Designing a minibinder for a Streptomyces SH3 domain-containing protein

The target is an SH3 domain-containing protein from Streptomyces, possibly just one domain of it: MQLTGENTMAYYPIAPGYQVNVRRGPSSDSELVKVLPQGSSVSIRCQTRGETVSGPCGTTDVWDCIAPGQYVSDAYVKTGSSGYVAVACSG

The starting binder: SEEEARRAAMEFMAKRWKAAEKLFDEIPAKDEDEAAKIYDETVNELAELAKKVSKKEFEKRAQKIYDETLKELYEKFVLSQ

Co-folded model of the target and the binder:
Amino acid sequence: MQLTGENTMAYYPIAPGYQVNVRRGPSSDSELVKVLPQGSSVSIRCQTRGETVSGPCGTTDVWDCIAPGQYVSDAYVKTGSSGYVAVACSG
Amino acid sequence: SEEEARRAAMEFMAKRWKAAEKLFDEIPAKDEDEAAKIYDETVNELAELAKKVSKKEFEKRAQKIYDETLKELYEKFVLSQ
Repeated sequence: MQLTGENTMAYYPIAPGYQVNVRRGPSSDSELVKVLPQGSSVSIRCQTRGETVSGPCGTTDVWDCIAPGQYVSDAYVKTGSSGYVAVACSG
Repeated sequence: SEEEARRAAMEFMAKRWKAAEKLFDEIPAKDEDEAAKIYDETVNELAELAKKVSKKEFEKRAQKIYDETLKELYEKFVLSQ
């Protein structure tokens, strides 16, 4: 979802009714950083592949990087796509 | 365009994502949100640059700005411990 106005970063809602774990890497075995509460939205900086997760938005191995060291499974993010909507994380 | 400029800035930073994560591993957990905000503000600076200069000049000057951002984060949140 694109926001209009001065904020040009797209924010995507977390699936309604869900909170979501933020991890240090693209795996549910990675250290838990924090939990985003119900009603949260995230801005996706880049995306990468990792552990396959089944969630309300589908089954996927895509993880969304919302800040350095902060990863959310795309299975919980309403991007409207089963693939990438942002650039790949690299480096 | 504005969208093209922001995409260029975001792509530049995404290609250096691992370097950012190495720095953030050294930042205390209590400071990570503030550090992330400063890191993200660099996107705006790079996007403005992308509107003003050629692609070649952008890569050169953006690298300098990015390196200065990482240095600022290191000095503010790592060395100050």

All structures and changes in binding here are computed predictions, and none is confirmed by measurement.

1. F24N+E32Q. Binder F24 rests on target P68, and E32 forms a salt bridge with target R24. As a result of these edits, predicted affinity decreases. N24 still meets P68 and hydrogen-bonds to its backbone, but Q32 only grazes the target. The new bond may not repay the lost aromatic surface and charge pair.

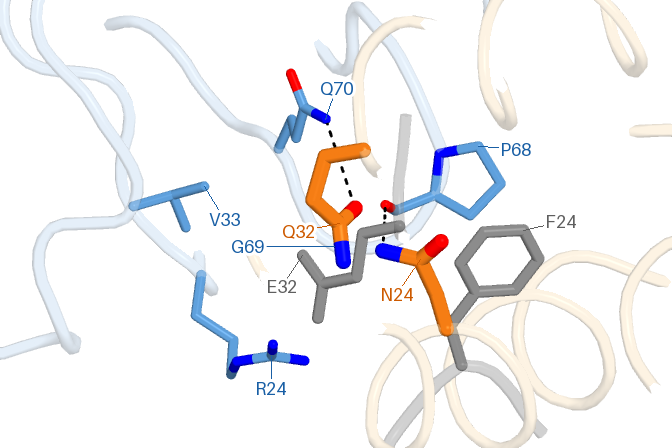
E32Q and F24N near target R24, P68 and Q70, with old side chains gray, new ones orange and target residues blue. Only one of the repeated predictions is pictured each time, with dashes for its possible hydrogen bonds; some don't hold up in repeat predictions, and the text doesn't count them.

2. E11L+W17E+A20L+Y39M. Binder E11 touches target V87, A20 and Y39 touch P68, and W17 lies against R45, C46, C65, A67, P68 and C89. The thing to know about this set is that it weakens the modelled interaction. L11 and L20 keep their partners, M39 leaves P68, and E17 hydrogen-bonds to target Y71. A small, charged side chain probably cannot replace tryptophan on that largely nonpolar patch.

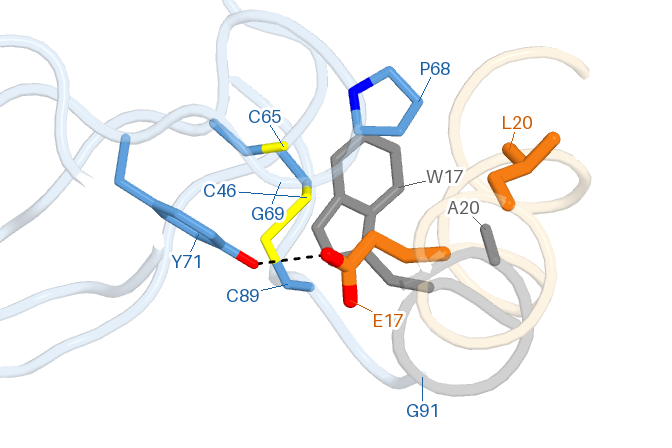
W17E and A20L beside target C46, C65, P68 and Y71.

3. R6S+A14I+W17V+K18Y. Binder R6 leans on target T8, while A14, W17 and K18 make backbone hydrogen bonds with target S90. Predicted consequence: greatly weakened binding. No reliable pose emerges. Valine may underfill the tryptophan's site, and isoleucine may crowd the close backbone approach.

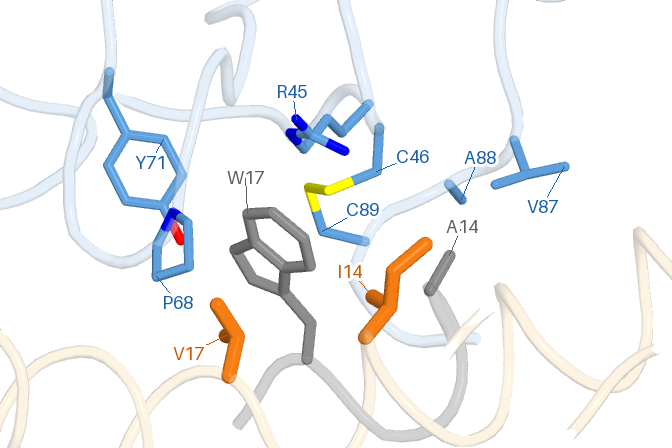
W17V and A14I near target C46, P68, V87 and C89.

4. R6N+A14S+W17F+E32Y. The old residues meet the target at T8, S90, the patch around C65, and R24, respectively. With these edits, computed affinity falls sharply. N6, S14 and Y32 keep those partners, but F17 reaches only target C46, C65 and P68. A single ring may be too small to span the patch.

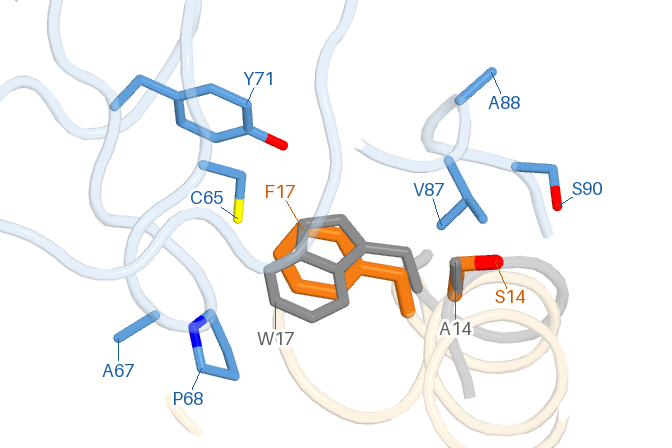
W17F and A14S with target C65, P68, V87 and S90.

5. M10S+W17Q+K18A+E32Y. Binder M10 and W17 both touch target R45, K18 meets S90 and G91, and E32 pairs with R24. This combination is predicted to weaken the interaction severely. The binder has no dependable placement, plausibly because three of the edits strip bulk from the first helix's binding face.

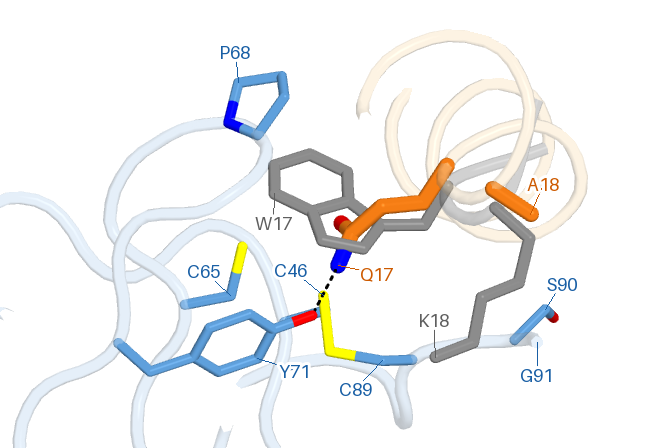
W17Q and K18A near target C65, P68, S90 and G91.

6. A14L+K15R. Binder A14 and K15 hydrogen-bond, backbone to backbone, with target S90 and G91, respectively. Expected consequence: much weaker binding. The complex cannot be modelled with confidence. Lysine to arginine is a mild swap, so the likelier problem is leucine's bulk where the chains run close.

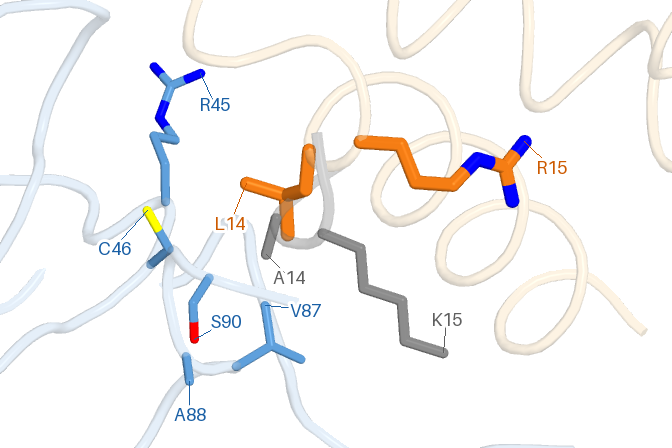
A14L and K15R beside target V87, A88 and S90.

7. K15R+E21R+E32F+V43N. Binder E21 sits against target P68 and hydrogen-bonds to Y71 and the G69 backbone. K15 meets target G91, E32 pairs with R24, and V43 brushes M9. As a result of these edits, predicted affinity drops steeply. No convincing pose appears. Removing two acids and placing an arginine near target R24 may make the charges a poor match.

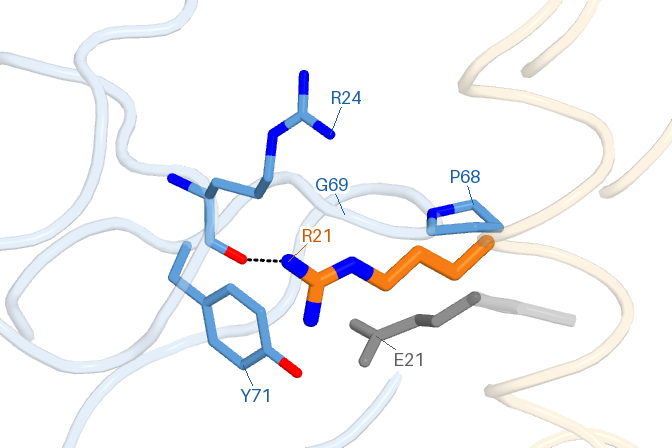
E21R near target R24, P68, G69 and Y71.

8. R6D+K18M+E32K+D40E. Binder R6 touches target T8 and K18 meets S90 and G91, while E32 and D40 form salt bridges with R24 and R45. The thing to know here is that the modelled interaction weakens greatly. D6 stays on T8, but M18 and K32 hold no lasting contact, and binder W17 loses target C89 and S90. E40 no longer pairs with R45, suggesting that length matters as well as charge. Binder D25 picks up target R24, apparently too little to compensate.

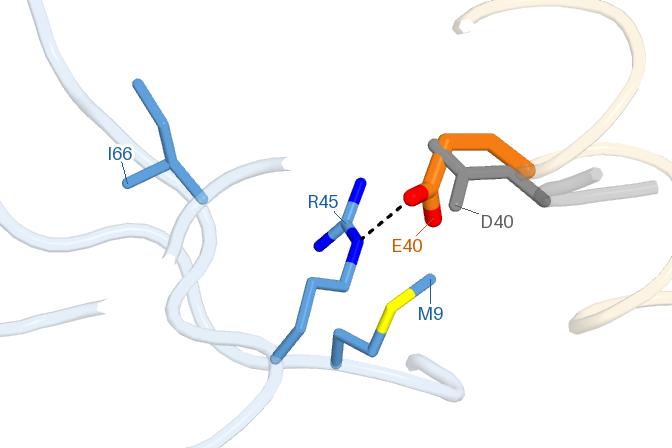
D40E with target M9, R45 and I66.

9. A14S+E21F. Binder A14 bonds to the target's S90 backbone, and E21 to G69 and Y71. Predicted consequence: far weaker binding. The pose is too uncertain to read. S14 kept its backbone bond in trial 4, so suspicion falls on phenylalanine, whose ring cannot reproduce glutamate's hydrogen bonds.

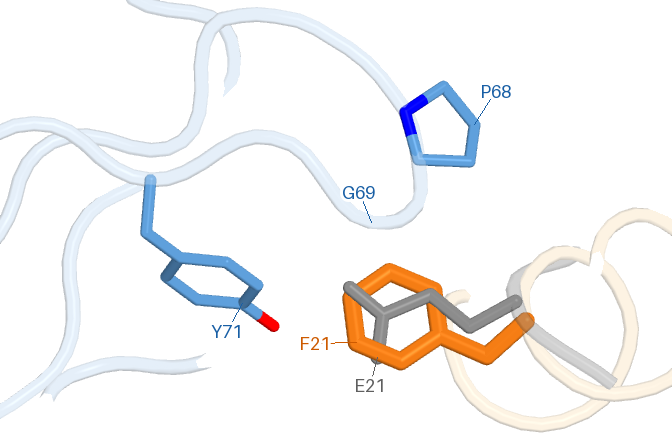
E21F near target P68, G69 and Y71, with the variant overlaid on the template's pose.

10. R6Q+R16Y+W17Y+D40L. Binder R6 touches target T8, R16 skims S90, W17 covers the patch around C65, and D40 pairs with R45. After these edits, computed affinity decreases sharply. No trustworthy arrangement is found. A smaller ring at 17 and the loss of the acid at 40 could both contribute.

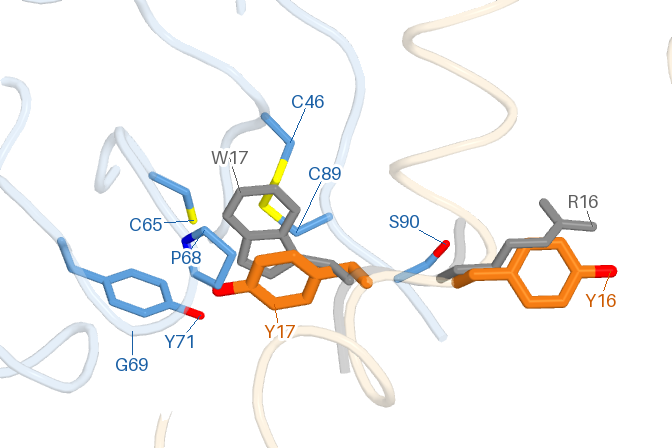
W17Y and R16Y near target C65, P68 and S90, with the variant overlaid on the template's pose.

11. R6K+V43Y. Binder R6 rests on target T8, and V43, on the second helix, only brushes M9. The thing to know about this pair is that it strengthens the predicted interaction, and the variant becomes the template. K6 keeps T8 and adds a hydrogen bond to the target's N7 backbone. Y43 reaches target T8, M9 and R45, and binder D40 now touches M9 too. Tyrosine seems to fill space that valine left open, though either edit could drive the gain.

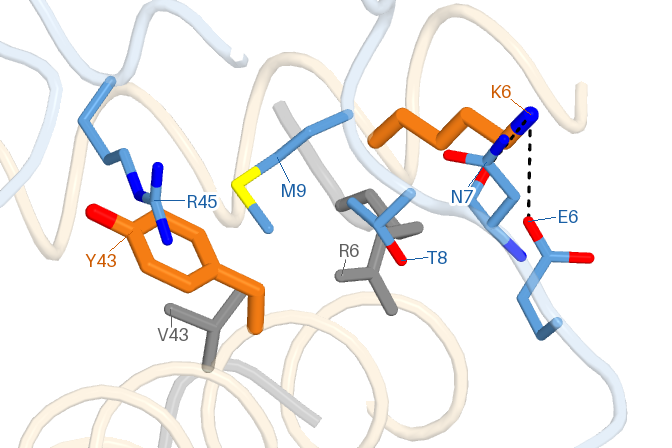
R6K and V43Y with target N7, T8, M9 and R45.

12. E2Y+A14Q+E21I+E32T. Binder E2 has no regular partner, A14 meets target V87 and S90, E21 bonds to G69 and Y71, and E32 pairs with R24. Modelled consequence: greatly weakened binding. The binder shifts, Q14 and I21 make only glancing contact, and K6 leaves the target. T32 finds target V33, G69 and Q70, but extra bulk at 14 and lost hydrogen bonds at 21 probably outweigh that.

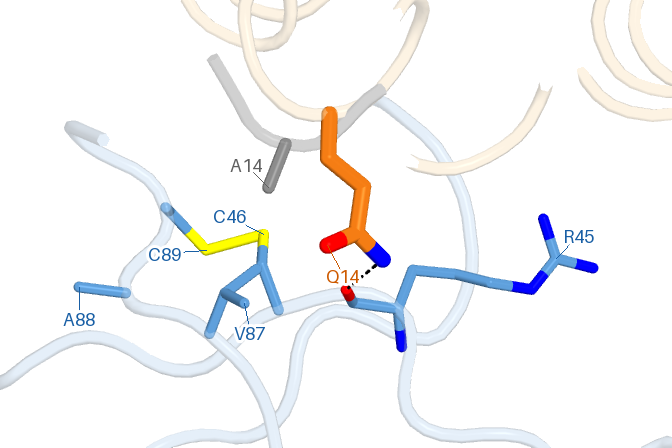
A14Q near target R45, V87 and C89.

13. K15R+E21D. Binder K15 now just grazes target S90 and G91, while E21 touches P68 and bonds to G69 and Y71. As a result of this pair, expected affinity decreases. R15 makes a backbone bond with G91, and D21 keeps both hydrogen bonds but loses P68. Binder K6 and N44 also lose bonds to target N7 and T8. The shorter acid may pull the binder slightly out of place.

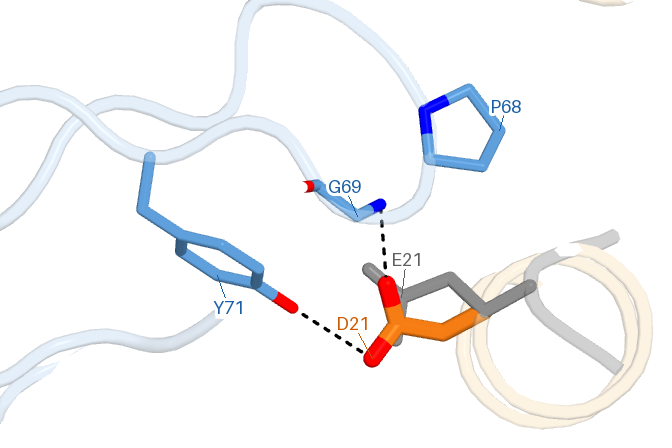
E21D with target P68, G69 and Y71.

14. W17Q+T42F. Binder W17 covers the patch around target C65, and T42 has no stable contact. The thing to know about these edits is that they greatly weaken the computed interaction. Q17 trades all that packing for a hydrogen bond to target Y71. F42 stays out of the interface, so losing tryptophan is the likely cause.

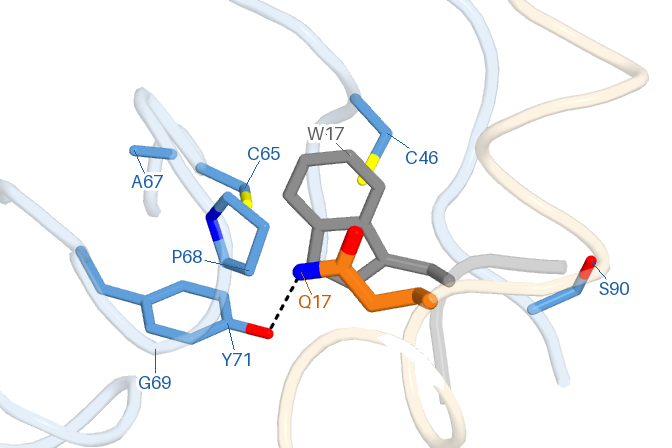
W17Q beside target C46, C65, P68 and Y71.

15. E21F+A36V+D40N+Y43H. Binder E21 bonds to target G69 and Y71, A36 skims A67, D40 pairs with R45, and Y43 lies against T8, M9 and R45. Predicted consequence: much weaker binding. The model settles on no credible pose. Both acids lose their charge, which may leave the target's polar groups poorly partnered.

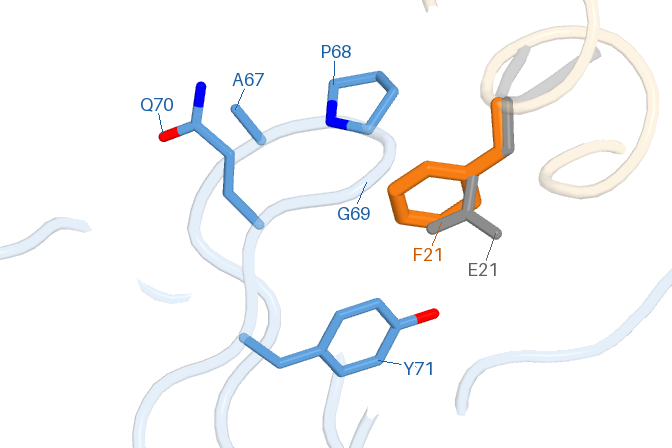
E21F near target P68, G69 and Y71, with the variant overlaid on the template's pose.

16. E2L+E3K+M10E+E32R. Binder E2 and E3 have no consistent partners, M10 touches target M9 and R45, and E32 pairs with R24. As a result of these edits, predicted affinity increases, and all four enter the template. E10 rests on target V87, while L2, K3 and R32 make no persistent contact. Binder E21 takes over the salt bridge with target R24, and A14 gains a backbone bond to G91. That handover may make E32 dispensable, but other contacts are lost and the gain has no clear explanation.

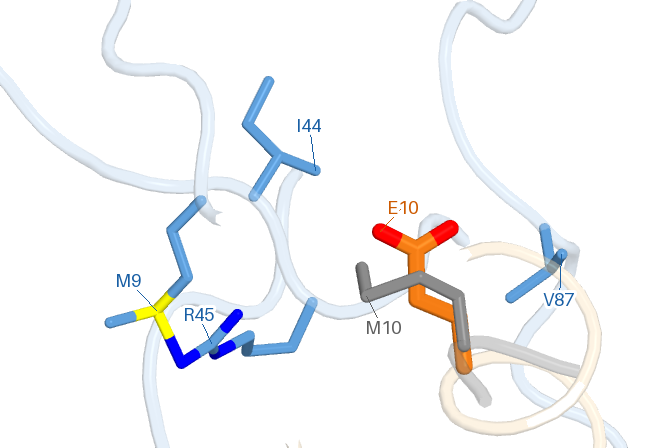
M10E with target M9, R45 and V87.

17. L2F+F24R. Binder L2 makes no steady contact, and F24 rests on target P68. The thing to know about this pair is that it severely weakens the modelled interaction. No pose stands out as reliable. Arginine probably covers proline less well than an aromatic ring does, and it brings positive charge near target R24.

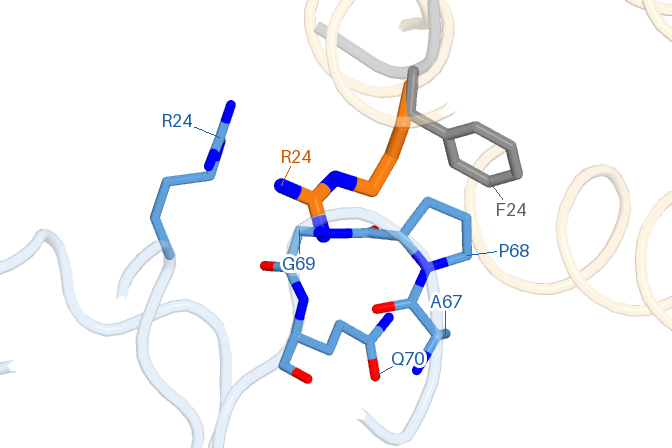
F24R near target R24, P68 and Q70, with the variant overlaid on the template's pose.

The best design comes from trial 16 and carries E2L+E3K+R6K+M10E+E32R+V43Y. It is predicted to bind far better than the start, with a confidently modelled interface.

Its sequence: SLKEAKRAAEEFMAKRWKAAEKLFDEIPAKDRDEAAKIYDETYNELAELAKKVSKKEFEKRAQKIYDETLKELYEKFVLSQ

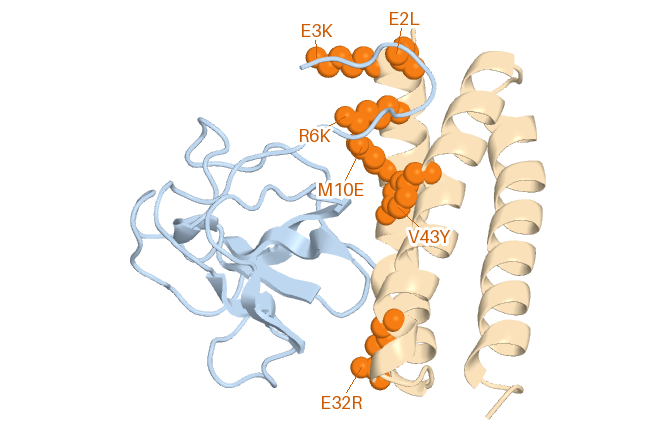
The final complex, with the target pale blue, the binder pale orange and side chains that differ from the start as orange spheres.

So what does this target want? The predictions favor tryptophan at binder position 17, spread across target R45, C46, C65, A67, P68 and C89. They favor glutamate at 21, long enough to touch target P68 while engaging R24, G69 and Y71, and alanine at 14, where the backbone approaches target S90 and G91. Every variant that changes one of these scores a predicted loss, though always alongside other edits.

Around that core, the modelled interface uses binder A20, F24 and Y39 to cover target P68, and the acids D25, D33 and D40 to pair with target R24, K34 and R45. Lysine at 6 by target T8 and tyrosine at 43 by R45 are favored as a pair, while the salt bridge from position 32 appears replaceable. The predictions argue against smaller or polar residues at 17, bulk at 14, losing the ring at 24, and changing the charge or length of the acids at 21 and 40.